The target is VacJ from Phaeodactylibacter.

Target sequence: MDFYKINRTALVVKPKPALIEWANEVFPEQPLDYADMDQHDEADIFLLPDFEDVEDVLSHLKANVEDLLSVLLEGWSLDENDWPETLDWALFERFYDYHVETMVTDTIEED

Starting minibinder sequence: VPASFREAIRAVARGIAGAKSLDAFEARAEEMRRIFDRFLFLRENGELSRDEDREYDDSLDRFYRFLERRLRLLERRQ

The two are predicted to dock like this:
Amino acid sequence: MDFYKINRTALVVKPKPALIEWANEVFPEQPLDYADMDQHDEADIFLLPDFEDVEDVLSHLKANVEDLLSVLLEGWSLDENDWPETLDWALFERFYDYHVETMVTDTIEED
Amino acid sequence: VPASFREAIRAVARGIAGAKSLDAFEARAEEMRRIFDRFLFLRENGELSRDEDREYDDSLDRFYRFLERRLRLLERRQ
Repeated sequence: MDFYKINRTALVVKPKPALIEWANEVFPEQPLDYADMDQHDEADIFLLPDFEDVEDVLSHLKANVEDLLSVLLEGWSLDENDWPETLDWALFERFYDYHVETMVTDTIEED
Repeated sequence: VPASFREAIRAVARGIAGAKSLDAFEARAEEMRRIFDRFLFLRENGELSRDEDREYDDSLDRFYRFLERRLRLLERRQ
């Protein structure tokens, strides 16, 4: 196994209870209980450009928040009519916790 | 040719999310796979519009993520 340090920032995104509440409103037949969820299994990871500091990461995320939320919400419902009307930063923070990691190692030589 | 790829996927996706047994889930997942197979056939014969062609590529990976999430949730309830 080979180890390739890459110049990327990893964004780790984890559901909050509000996301699960929304999912249960959309699909009430099979309600989920946030307390029973393994947050590690529900986390999403995105590889971002390598930024000099956290403020630049936040600016990038805010500028692209509609696209970010679209990709995330598609994992919960493929019907855009189920989604909240406005996909903005406030919604992202309401539905998700996040953190960034800068030490990213790739074990695959090619894609 | 269906009116829209999105409309067909939405109907089956609701059945997947509402499945109460693994048998019902698998039947709906199979139905969704047939929808993607039909659109792949149309694509290979040049019968998809440019928008439909892009939508097909974008939707396939998203469907498998959706399917995996819903399967895990169903299995936790069994």

All structures and outcomes here are computed predictions, plausible but untested by experiment.

Problem: Arg14, in the binder's first helix, rests against target Phe27. How does Arg14His compare with the starting design?

Solution: Predicted affinity rises, and this candidate becomes the running best. His14 keeps the Phe27 contact and also touches and hydrogen-bonds to target Glu29, so a compact polar ring may suit this spot. Elsewhere, binder Arg6 gains a salt bridge to target Asp79, while binder Arg69 loses one to Asp44.

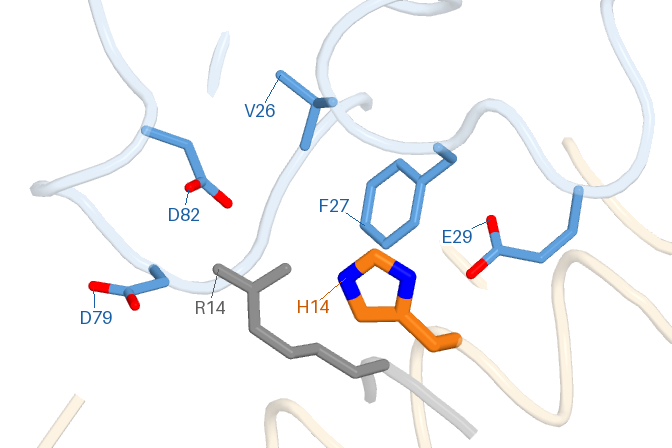
Binder Arg14His, with the old side chain in gray, the new one in orange, and target residues including Phe27 and Glu29 in blue. In every panel, a dashed line is a polar contact in that particular model; only those that persist from model to model count as bonds in the text.

Problem: Binder Arg10 forms salt bridges with target Asp79 and Asp82. In the binder's third helix, Arg65 pairs with target Asp44 and Leu73 touches target Leu32. What do Arg10Glu, Arg65Lys and Leu73Tyr do together?

Solution: The candidate is far inferior by the score and cannot be placed reliably on the target. Charge repulsion at position 10 or crowding at 73 could contribute, but neither is isolated.

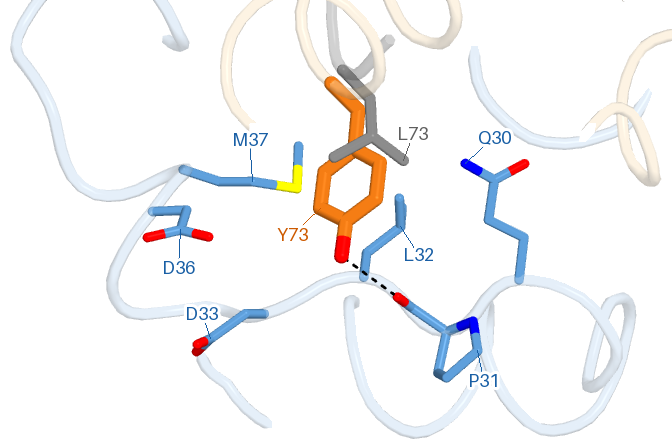
Binder Leu73Tyr near target Gln30, Leu32 and Met37.

Problem: What if Arg10Ile alone replaces the binder arginine that pairs with target Asp79 and Asp82?

Solution: Predicted affinity falls. Ile10 touches Asp79 but has no charge to pair with it. The lost salt bridges probably matter, although contacts also shift elsewhere.

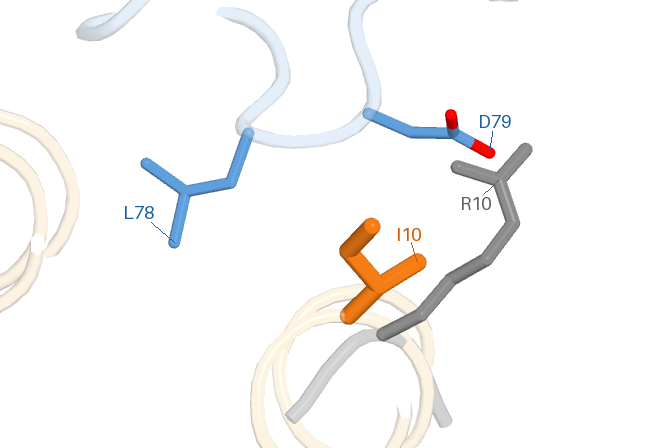
Binder Arg10Ile beside target Leu78 and Asp79, with the old binder overlaid on the new pose.

Problem: Arg70, in the binder's third helix, lies against target Leu32. How does Arg70His fare?

Solution: It gives a poorer predicted binder. His70 meets target Phe27 and hydrogen-bonds to the backbone of Trp76. However, binder Arg6 loses target Asp79 and binder Ala13 loses Phe27, which may outweigh those gains.

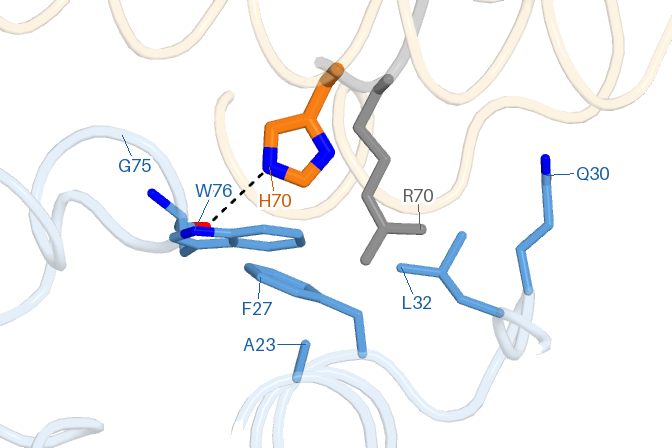
Binder Arg70His among target Phe27, Leu32 and Trp76.

Problem: Binder Ala13 touches target Phe27, and binder Leu73 touches Leu32. Binder Arg69 leans on target Trp76 and hydrogen-bonds to the backbone of Gly75. What follows from Ala13Asn, Arg69Glu and Leu73Phe?

Solution: Predicted affinity decreases sharply, and no dependable binding position emerges. Reversing the charge at 69 near an acidic surface is a plausible cause, though the other substitutions may share the blame.

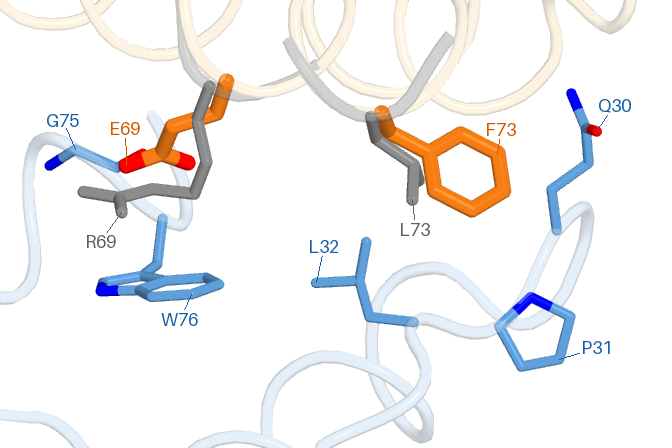
Binder Arg69Glu and Leu73Phe, overlaid on the earlier pose, with target Leu32, Gly75 and Trp76.

Problem: Gly18, at the end of the binder's first helix, makes a backbone hydrogen bond to target Gln30. Binder Arg10 still pairs with Asp79 and Asp82, and binder Arg70 touches Leu32. What comes of combining Arg10Ile, Gly18Ile and Arg70His?

Solution: This candidate is superior by the score, and all three substitutions enter the running best. Ile18 lies against target Phe27 and Glu29, Ile10 touches Asp79, and His70 hydrogen-bonds to the Trp76 backbone. Since Arg10Ile and Arg70His each lose alone, the added packing at 18 may compensate, or the three may cooperate. Gly18Ile is not tested by itself.

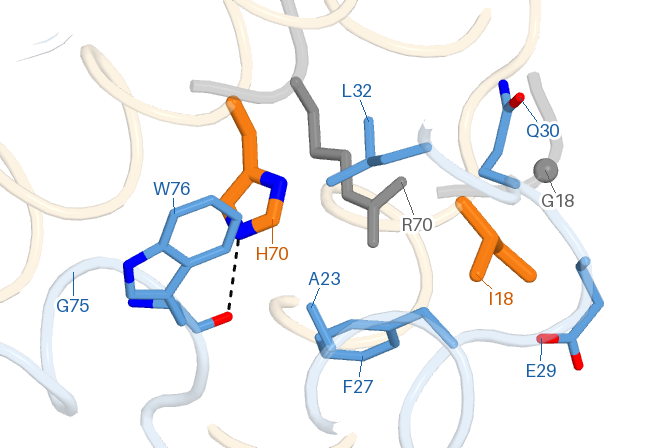
Binder Arg70His and Gly18Ile with target Phe27, Glu29, Gln30 and Trp76.

Problem: Binder His14 now sits against target Phe27. What does His14Met do?

Solution: The substitution is expected to reduce affinity. Met14 also touches Phe27, so the contacts do not explain the difference.

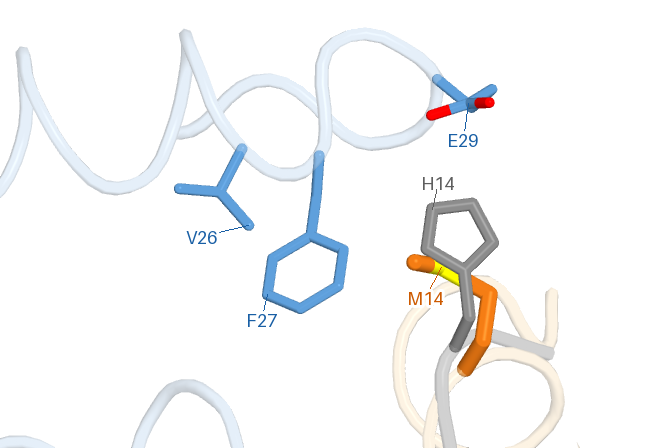
Binder His14Met beside target Val26, Phe27 and Glu29.

Problem: Binder Ile18 contacts Phe27 and Glu29 in a target loop. How does Ile18Tyr compare?

Solution: Predicted affinity falls steeply. Tyr18 keeps both contacts, reaches target Gln30 and makes a backbone hydrogen bond to it. Yet binder His14, Leu73 and Arg76 lose their packing against target Phe27, Trp76 and Glu42, respectively. The large ring may unsettle the wider fit.

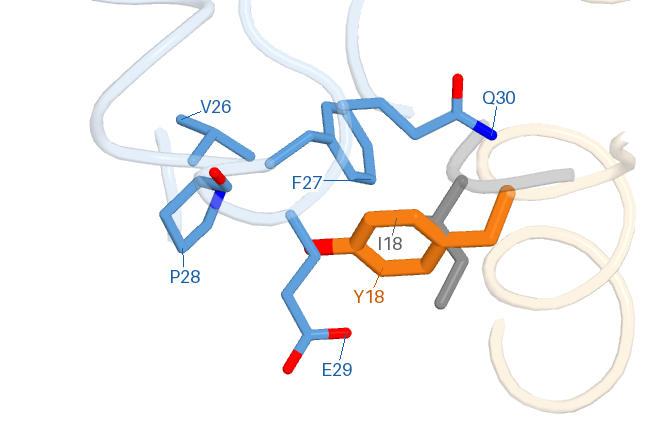
Binder Ile18Tyr beside target Phe27, Glu29 and Gln30.

Problem: Arg77, late in the binder's third helix, touches target Gln30 and hydrogen-bonds to its side chain and backbone. What is the effect of Arg77Gln?

Solution: Predicted affinity is about the same, and the running best keeps Arg77. Gln77 hydrogen-bonds to the backbone of target Pro31 instead, suggesting that a neutral donor can serve here.

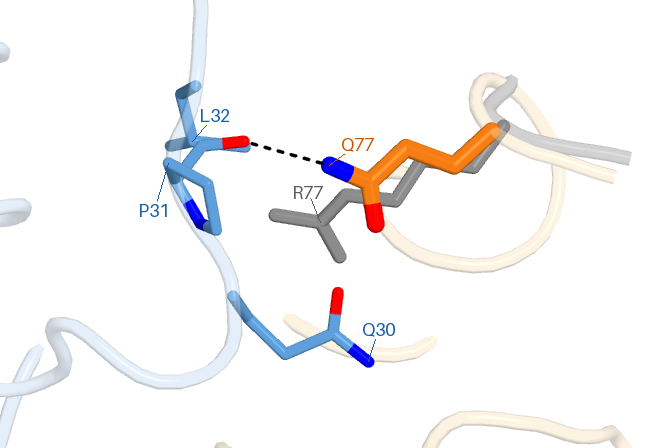
Binder Arg77Gln near target Gln30, Pro31 and Leu32.

Problem: With binder Ile18 still against target Phe27 and Glu29, what does Ile18Pro bring?

Solution: The result is a much poorer predicted binder. Pro18 touches Glu29 and makes a backbone hydrogen bond to Gln30, but it loses Phe27. So does binder His14, which now engages target Asp79. Proline may distort the helix end and shift its seating.

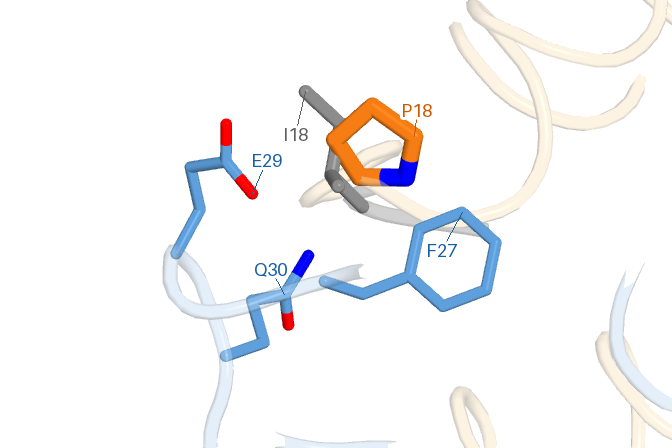
Binder Ile18Pro with target Phe27, Glu29 and Gln30.

Problem: Binder His70 hydrogen-bonds to the backbone of target Trp76. What happens with His70Ser?

Solution: Predicted affinity decreases. Ser70 makes no lasting contact with the target, probably because it is too short to reach.

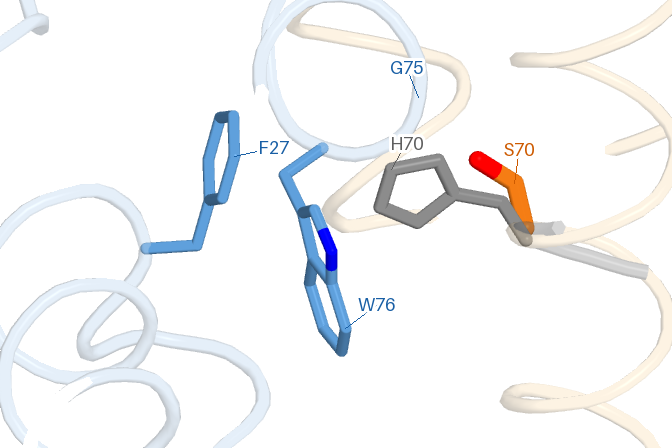
Binder His70Ser with target Phe27, Gly75 and Trp76.

Problem: Arg62, in the binder's third helix, touches target Glu74 and forms a salt bridge with it. How does Arg62Ala fare?

Solution: It is expected to enhance affinity and joins the running best. Ala62 still touches Glu74, and binder His70 gains contact with target Phe27. The smaller side chain may let the helix settle better, while binder Arg65 provides a charged partner for Glu74.

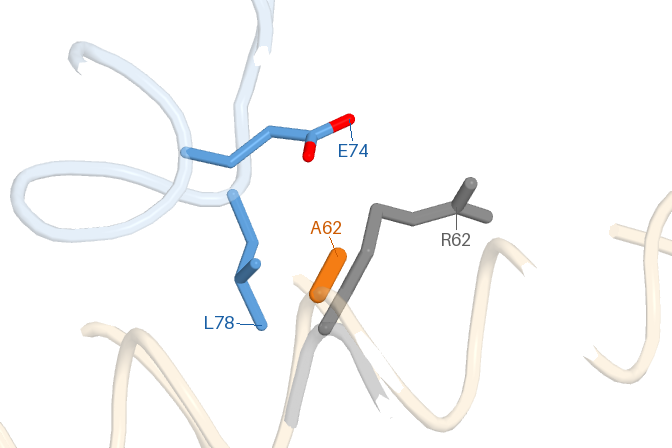
Binder Arg62Ala beside target Glu74 and Leu78.

Problem: Ala13, in the binder's first helix, now touches target Leu78. What does Ala13Ser do?

Solution: The two designs are about level by the score, so Ala13 stays. Ser13 keeps the Leu78 contact, and its hydroxyl appears to add little.

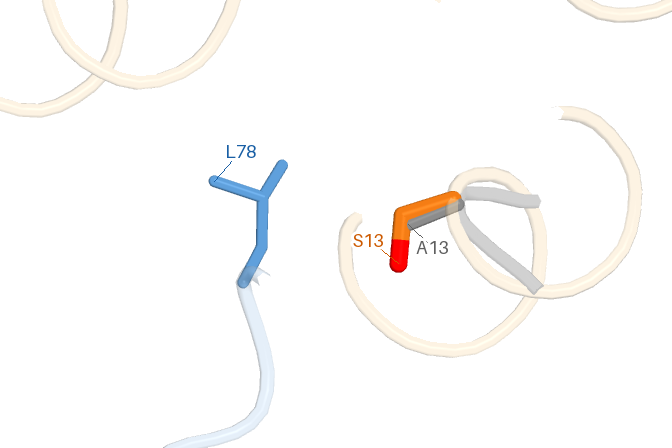
Binder Ala13Ser beside target Leu78.

Problem: Binder Lys20, in a loop, only grazes target Glu29 and Gln30. Arg28 and Asn45, in the binder's second helix, have no consistent target partners. What results from Lys20Pro, Arg28Tyr and Asn45Arg?

Solution: Predicted affinity is essentially unchanged, and none is kept. Pro20 just brushes Gln30, and the other two remain unengaged. Their peripheral placement may explain the tolerance, although binder Ala19 and Arg77 lose some hydrogen bonding to Gln30.

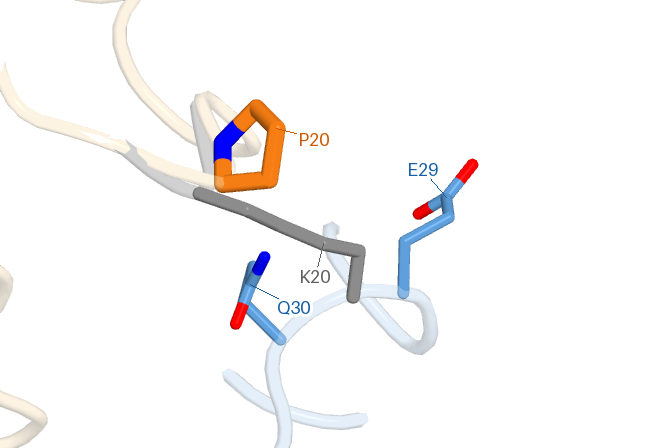
Binder Lys20Pro near target Glu29 and Gln30.

Problem: Binder Ile10 touches target Asp79, and the backbone of binder Ala19 hydrogen-bonds to Gln30. Binder Arg76 meets target His40 and forms salt bridges with Asp41 and Glu42. How do Ile10Lys, Ala19Val and Arg76Glu perform together?

Solution: By the score, this candidate is far inferior. None of the new residues holds a target contact, and binder Ile18 and Arg77 lose hydrogen bonds to Gln30. Repulsion between Glu76 and the acidic pair is a likely contributor, but the effects cannot be separated.

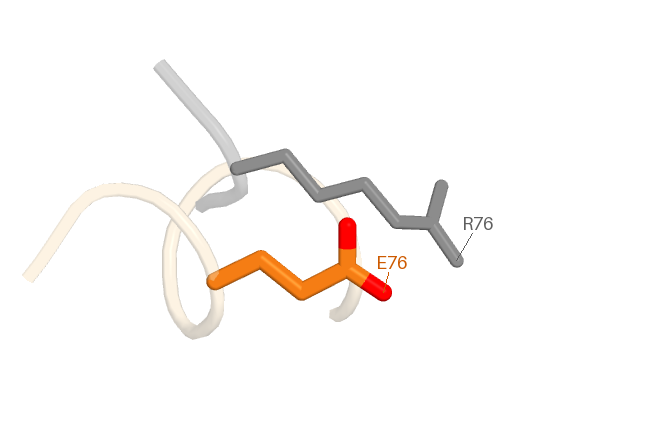
Binder Arg76Glu, with the old binder overlaid on the new pose.

Problem: Binder Ile18 contacts target Phe27 and Glu29, with a backbone hydrogen bond to Gln30. Binder Arg69 pairs with target Glu42 and Asp44 and rests on Gly75 and Trp76, while binder Arg72 skims Glu42. What do Ile18Leu, Arg69Tyr and Arg72Tyr do?

Solution: They are expected to reduce affinity greatly, and the binder's placement becomes uncertain. Losing positive charge beside the acidic patch may be responsible, though the altered shape at 18 could also matter.

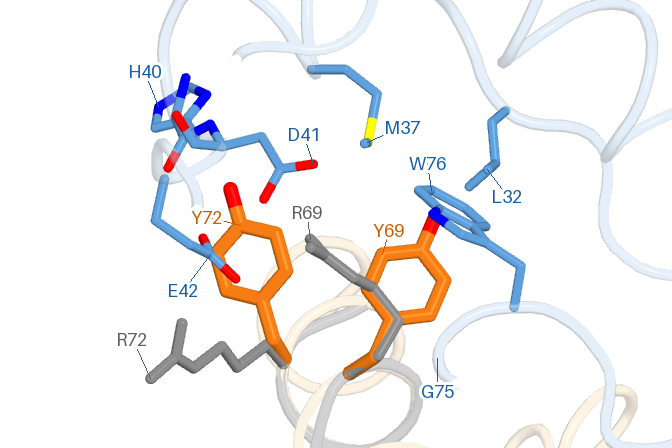
Binder Arg69Tyr and Arg72Tyr, overlaid on the earlier pose, with target Asp41, Glu42, Gly75 and Trp76.

The overall best design carries Arg10Ile, Arg14His, Gly18Ile, Arg62Ala and Arg70His. It is a far better predicted binder than the start, and its interface is modelled with confidence.

Final sequence: VPASFREAIIAVAHGIAIAKSLDAFEARAEEMRRIFDRFLFLRENGELSRDEDREYDDSLDAFYRFLERHLRLLERRQ

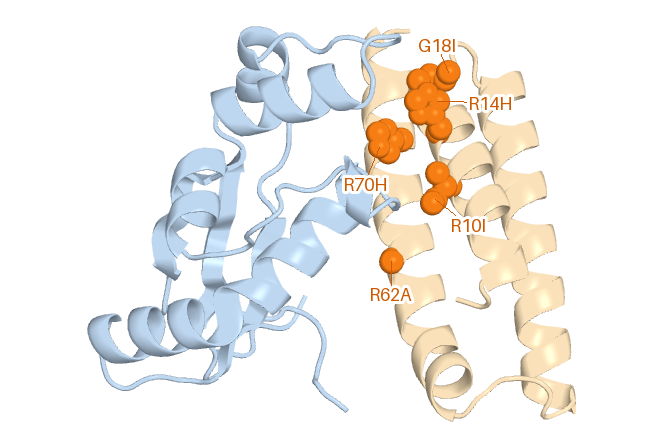
The final complex, with the target in pale blue, the binder in pale orange and the substituted side chains as orange spheres.

The predictions favor a binder whose first helix fits closely against the target's Phe27 to Gln30 loop, with histidine at binder position 14 and isoleucine at 18. Alanine or serine suits 13, beside target Leu78. Ile10 and His70 improve on arginine only as part of the combination with Ile18.

Along the binder's third helix, the favored design has a small side chain at 62, hydrophobic Phe66 against target Trp76 and Leu78, and Leu73 against target Leu32 and Met37. Position 70 appears to need enough length to reach the target, and 77 accepts arginine or glutamine as a hydrogen-bond donor. Arginines at 65, 69 and 76 complement the target's acidic Glu74, Asp41, Glu42 and Asp44, though they are varied only in combined substitutions.

The predictions argue against tyrosine or proline at 18, methionine at 14, serine at 70 and, less directly, glutamate facing the target's acidic patches.